A glutamate on one strand of the target, a SnoaL-like domain-containing protein from Burkholderia, stood out in the binding site: the starting antibody Fv hydrogen-bonded to it along a stretch of CDR-H3 backbone. All structures and binding effects here came from a prediction model, so they are presumably reasonable estimates, but none was measured.

Target: MDREQRDEASRRWIQAAAQTPEAQALIALGWQVVSPYGYSHASGWTIERCKIDGEWRTLLWKGLHIYDRFPDPEAAATHHADLTLDRS

Starting Fv: VH: EVQLVESGGGVVQPGGSLRLSCVASGFTFSDYGMNWVRQAPGKGLEWVAFVSHGGFFKYYAESVRGRFTISRDDSKNTVFLQMDSLRPEDTAIYYCAKSLGEGGFYAGSAAFDHWGQGTLVTVSS VL: QSALTQPASVSGSPGQSITISCTGTTSDVGYLDFVSWYQQHPGKAPKAIIFDVSKRPSGISNRFSGSKFGNTASLTISGLQAEDEADYYCAALGSSKRLLFGGGTKVTVL

Numbering is sequential along each chain. Antibody residues are marked heavy or light, and all others belong to the target.

## Design 1

Heavy D31M + heavy A107L + light L32E was predicted to strengthen binding and became the incumbent. Heavy 31 still only grazed target Y37, light 32 still lay against I66, and heavy 107 lost its backbone hydrogen bond to E48. The benefit may have arisen elsewhere, as heavy F56 gained packing on S10, I14 and P36. No single swap could be credited.

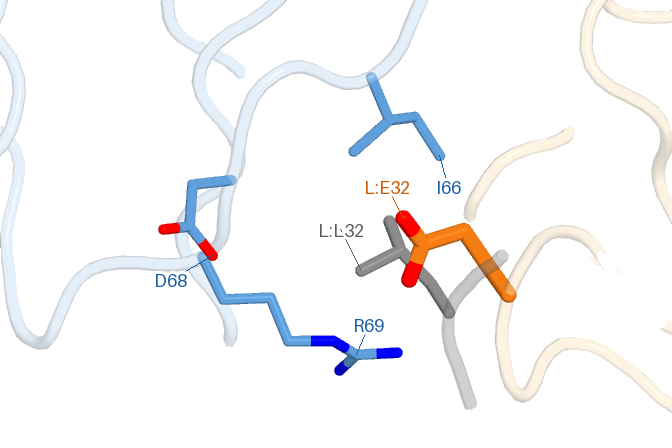
Light L32E near target I66, D68 and R69, with the old side chain gray, the new one orange and target residues blue. Dashes in these pictures mark polar contacts in a single prediction; a bond that most other predictions lack is treated as absent in the text.

## Design 2

Heavy M31D + heavy L100Y + light E32L was a poorer predicted binder than the incumbent. The restored heavy D31 hydrogen-bonded to target Y37, heavy Y100 kept I52 while bonding to D53, and light 32 stayed on I66. However, heavy F56 left S10 and P36, and heavy Y106 lost its backbone bond to E48. Those losses may have outweighed the new polar contacts.

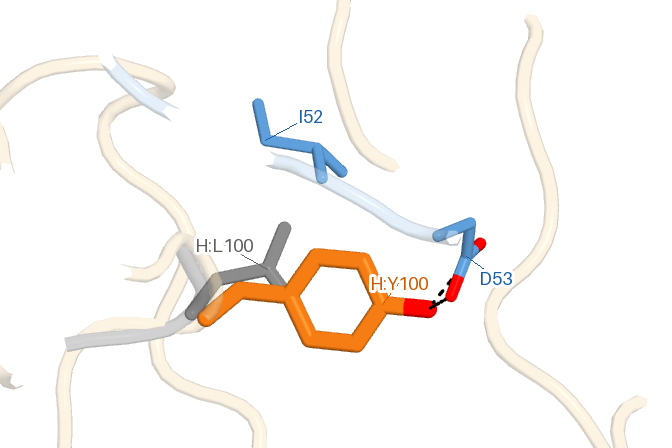
Heavy L100Y beside target I52 and D53.

## Design 3

Light K97R, in CDR-L3, was computed to be favorable and was carried forward. The lysine had rested against target W61 and L64. Arginine kept L64 and hydrogen-bonded to the backbone of G63, suggesting that its longer reach and extra hydrogen-bond donors suited this loop.

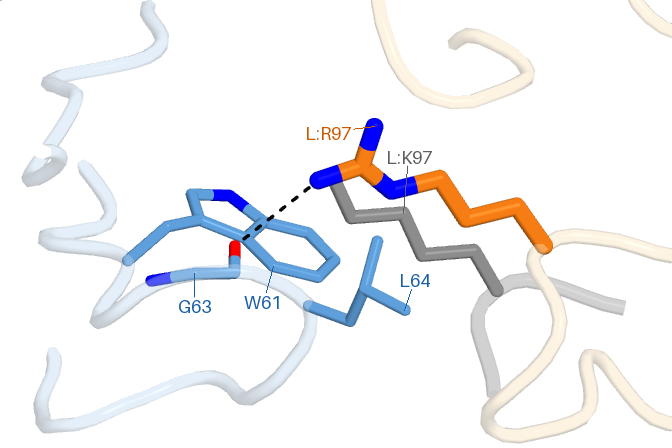
Light K97R with target W61, G63 and L64.

## Design 4

Heavy G103D + heavy S109N was predicted to weaken binding greatly. In the incumbent, heavy G103 skimmed target Y37, R49 and C50, while heavy S109 sat against I52. The variant could not be placed reliably, so no new contacts were available to explain the drop. Losing the glycine may have disturbed the shape of CDR-H3.

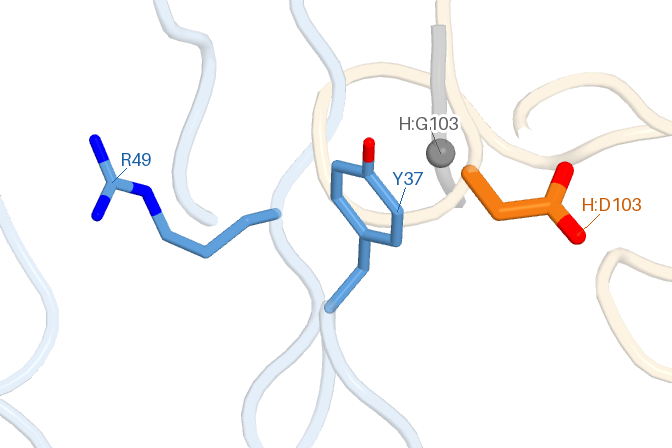
Heavy G103D, overlaid on the incumbent's pose, near target Y37 and R49.

## Design 5

Heavy G54S, in CDR-H2, made a far poorer predicted binder. The glycine had only brushed target S10 and W13. Serine packed against W13, but nearby heavy F56 lost I14, S35 and P36. Even a small side chain here seemed enough to unseat that ring.

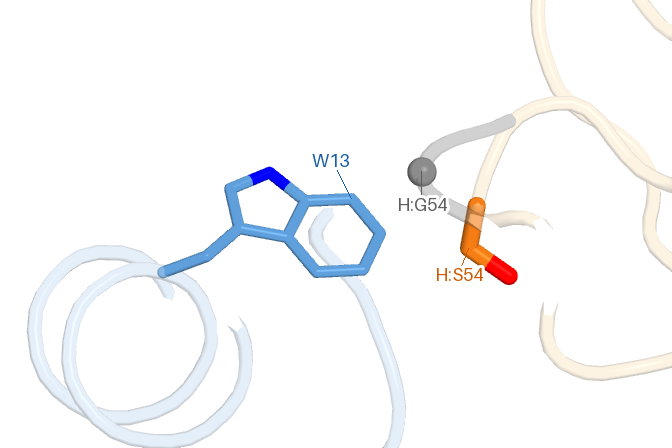
Heavy G54S next to target W13.

## Design 6

Heavy L100Y + heavy G103Y + heavy Y106F was computed to be strongly unfavorable. Heavy Y100 added a bond to target D53 and heavy Y103 reached Y37 and W56, while heavy F106 lacked the tyrosine's hydrogen bond to T46 and its backbone bond to E48. The bonds from heavy H53 to S35 and heavy E102 to Y37 also vanished, perhaps because the new bulk crowded the Y37 loop.

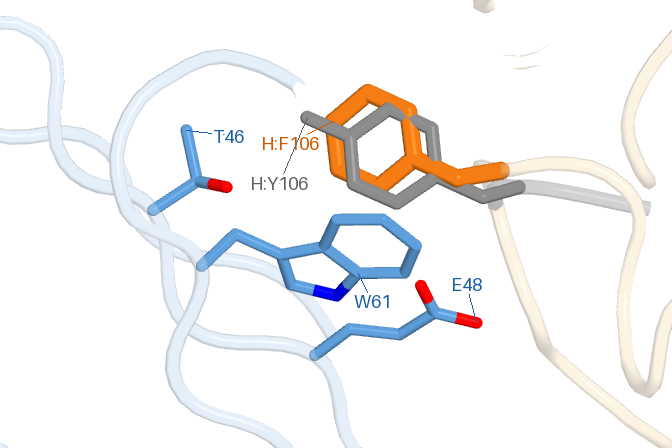
Heavy Y106F with target T46, E48 and W61.

## Design 7

With heavy F57T + heavy E102V + light Y31N, binding was predicted to weaken sharply. Heavy F57 had covered target V34, heavy E102 had bonded to Y37 and the K51 backbone, and light Y31 had bonded to the L64 backbone. Valine has no side-chain group for hydrogen bonding, but without a dependable model of this complex the cause stayed uncertain.

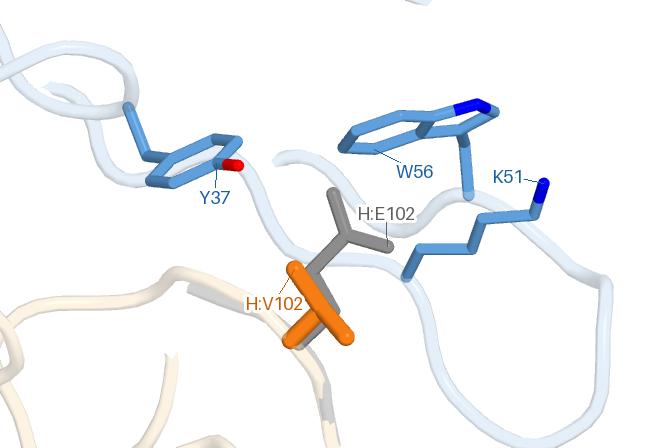
Heavy E102V near target Y37, K51 and W56.

## Design 8

Heavy F57W + heavy G103Y + light E32S was a much poorer predicted binder. Heavy W57 kept target V34, whereas light S32 scarcely reached I66. Heavy Y103 lay across P36, Y37 and W56, and heavy H53 lost its hold on S35 and Y37. As in design 6, a large ring at heavy 103 appeared to displace an existing contact.

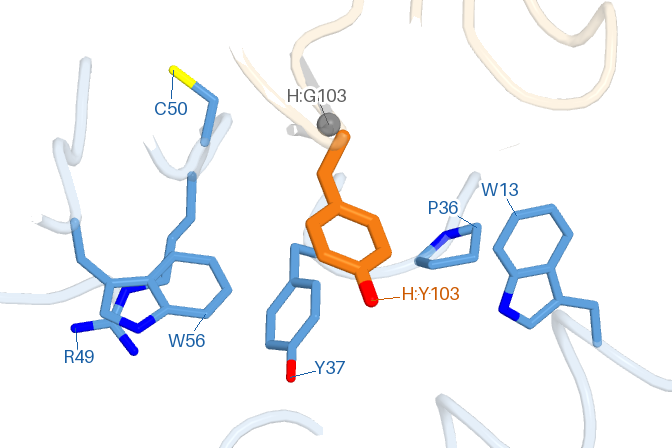
Heavy G103Y among target residues including P36, Y37 and W56.

## Design 9

Heavy S30Q + heavy F56I + heavy F105H was computed to be unfavorable. Heavy Q30 gained packing on target W13, and heavy H105 bonded to S35 while keeping its backbone bond to E48. But heavy I56 touched only S35, where phenylalanine had also spanned S10, W13, I14 and P36. Giving up that broad, largely nonpolar contact was a plausible cost.

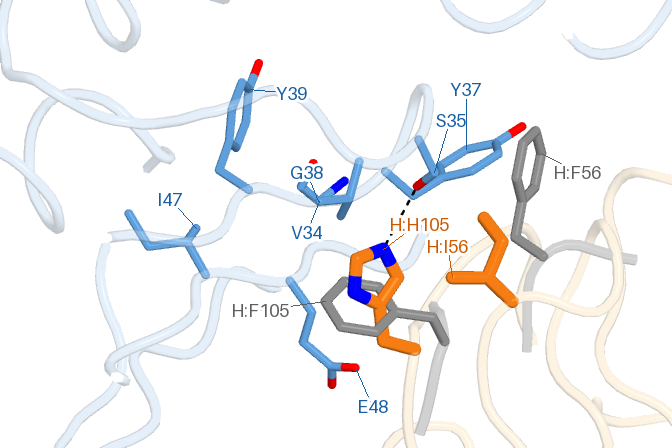
Heavy F105H and heavy F56I with target residues including S35, Y37, G38 and E48.

## Design 10

Heavy G101R alone was predicted to weaken binding severely. Glycine had made glancing contact with target C50, K51 and I52. Arginine packed against C50 and I52 but brought its positive charge close to R57, and light F34 lost its contact with R57. Repulsion or crowding probably outweighed gains elsewhere, including a salt bridge from light E32 to R69.

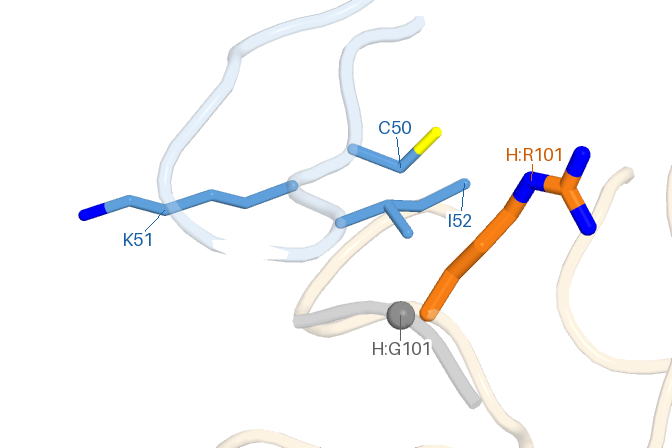
Heavy G101R beside target C50, K51 and I52.

## Design 11

Heavy H53D + heavy S109L + light R97K gave a poorer predicted binder. Heavy D53 kept target Y37 but lost S35, heavy L109 left I52, and light K97 traded the G63 bond for packing on W61. Heavy F56 also slipped off S10, W13 and P36. New contacts from heavy L107 to E48 and C50 apparently did not compensate.

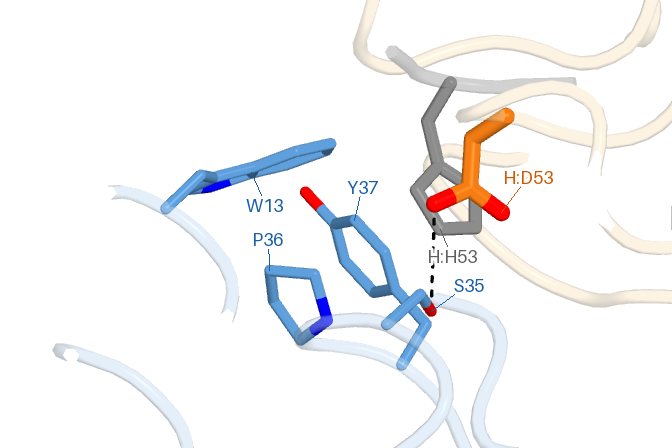
Heavy H53D with target W13, S35, P36 and Y37.

## Design 12

The pair heavy E102A + light S95I was computed to be highly unfavorable. Heavy A102 preserved the backbone pairing with target K51 but no longer bonded to or packed against Y37. Light I95 made firmer contact with H65. The glutamate's grip on Y37 was the likelier loss, although the swaps were not tested separately.

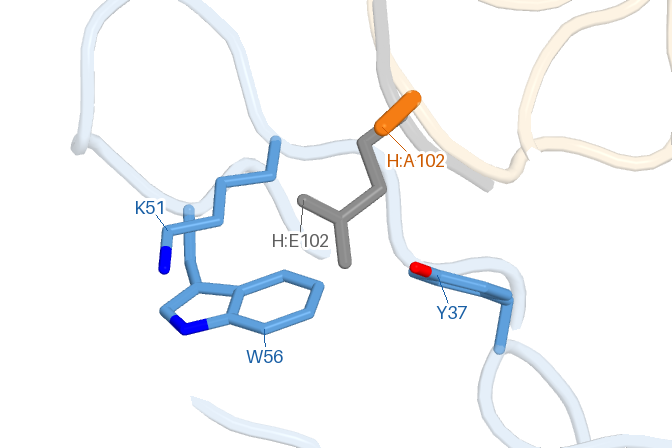
Heavy E102A near target Y37, K51 and W56.

## Design 13

Heavy G104A was predicted to weaken binding. The added methyl group touched target C50, but the backbone-to-backbone hydrogen bond with R49 disappeared. Glycine can adopt backbone angles that alanine resists, and pairing with this strand may have required them.

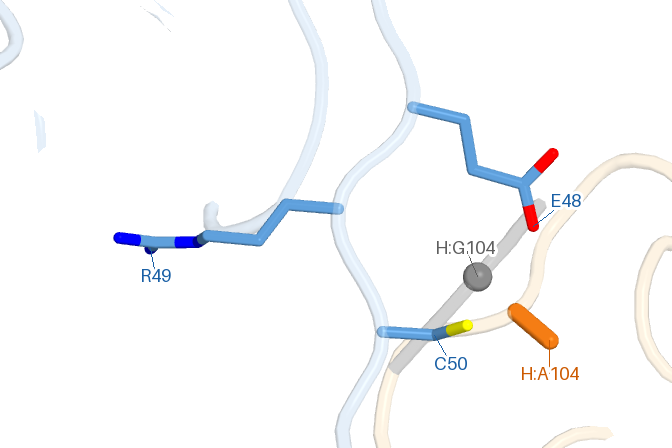
Heavy G104A alongside target E48, R49 and C50.

## Design 14

Heavy F56M + heavy G103Q was a far poorer predicted binder. It removed both the ring that bridged the target's W13 helix to S35 and P36 and the glycine beside Y37. No trustworthy placement emerged, leaving the cause open. Every design that replaced heavy G103 fared much worse, though each carried other swaps too.

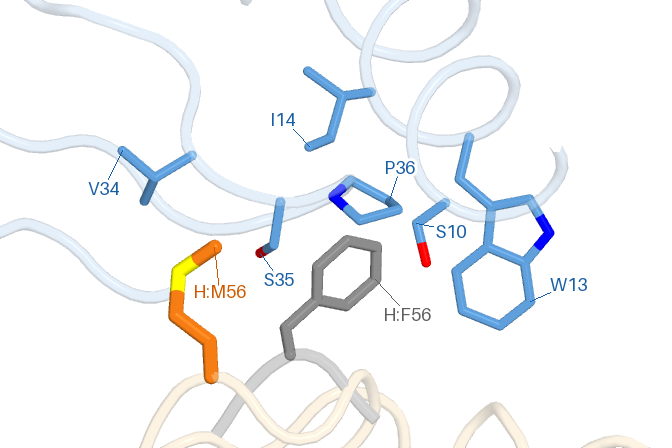
Heavy F56M with target S10, W13, I14, V34, S35 and P36.

## Design 15

Heavy F105I + heavy A111Y was computed to be favorable and became the incumbent. Heavy I105 kept its packing and backbone bond at target E48 but gave up G38, T46 and I47. Heavy Y111 reached I52, where alanine had made no lasting contact. Heavy L107 gained C50 and a backbone bond to E48, and heavy M31 met W13. These gains seemed to outweigh losses such as the bond from heavy Y106 to T46, but neither swap was isolated.

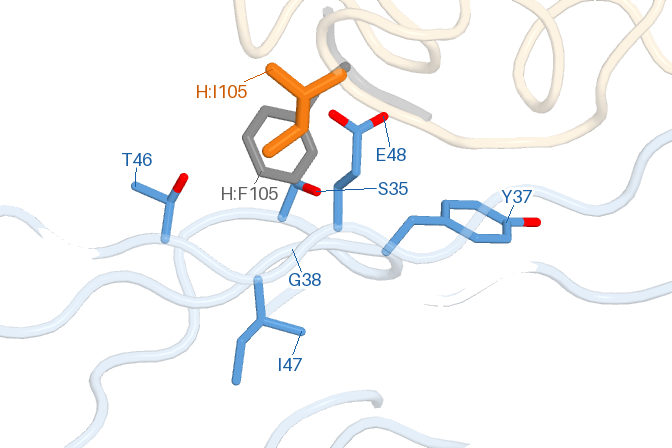
Heavy F105I with target residues including G38, T46, I47 and E48.

## Design 16

Heavy L100F was predicted to weaken binding. Phenylalanine kept the leucine's contact with target I52 and added D53, so the contacts did not explain the result. The designs with tyrosine here had also lost ground, hinting that leucine fitted better than an aromatic ring.

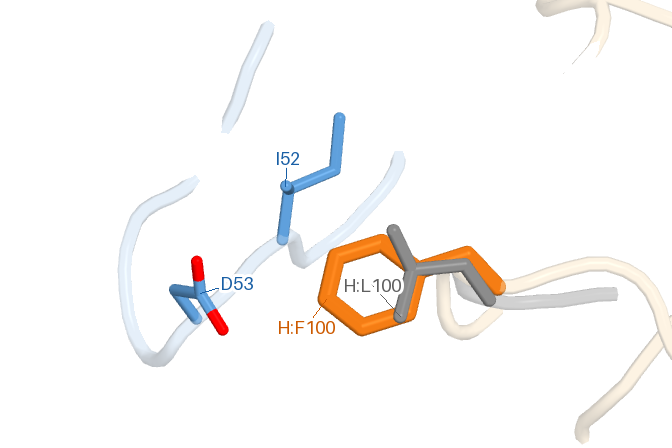
Heavy L100F beside target I52 and D53.

## The resulting antibody

Design 15 was the best overall and a far better predicted binder than the start, with a confidently modelled interface. It carried heavy D31M + heavy F105I + heavy A107L + heavy A111Y + light L32E + light K97R.

Final Fv: VH: EVQLVESGGGVVQPGGSLRLSCVASGFTFSMYGMNWVRQAPGKGLEWVAFVSHGGFFKYYAESVRGRFTISRDDSKNTVFLQMDSLRPEDTAIYYCAKSLGEGGIYLGSAYFDHWGQGTLVTVSS VL: QSALTQPASVSGSPGQSITISCTGTTSDVGYEDFVSWYQQHPGKAPKAIIFDVSKRPSGISNRFSGSKFGNTASLTISGLQAEDEADYYCAALGSSRRLLFGGGTKVTVL

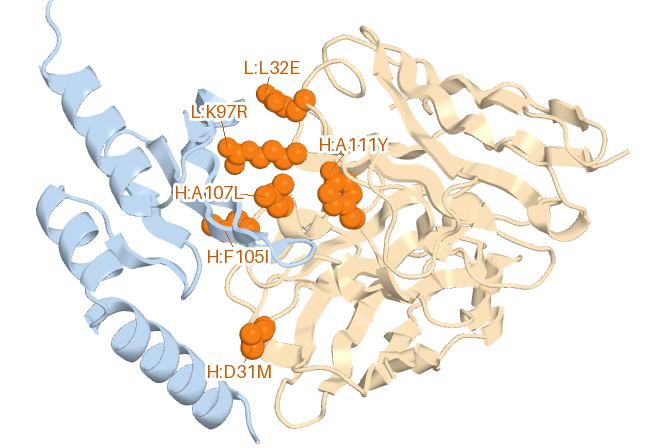
The whole final complex, with the target pale blue, the binder pale orange and side chains that differ from the start as orange spheres.

## What this target wanted

The predictions favored a CDR-H3 whose backbone bonded along the target strand: heavy E102 to K51, heavy G104 to R49, and heavy 105 to 107 to E48. Around that core they favored nonpolar packing, with heavy L100 and heavy Y111 on I52, heavy Y106 on W61, and heavy L107 on C50 and L59.

On the neighboring patch, the preferred designs had a flat aromatic ring at heavy 56 spanning W13 and P36, histidine at heavy 53 bonding to S35, and glutamate at heavy 102 bonding to Y37. Arginine was favored over lysine at light 97, beside L64. Light Y31 and light F34 covered I66, while the acidic light E32 and light D52 paired with R69 and R57, respectively.

The predictions argued against replacing the glycines at heavy 54, 101, 104 and probably 103, against an aromatic ring at heavy 100, and against adding positive charge near R57. Added contacts did not pay off in designs that also loosened heavy H53 or heavy F56, or broke the bond from heavy E102 to Y37.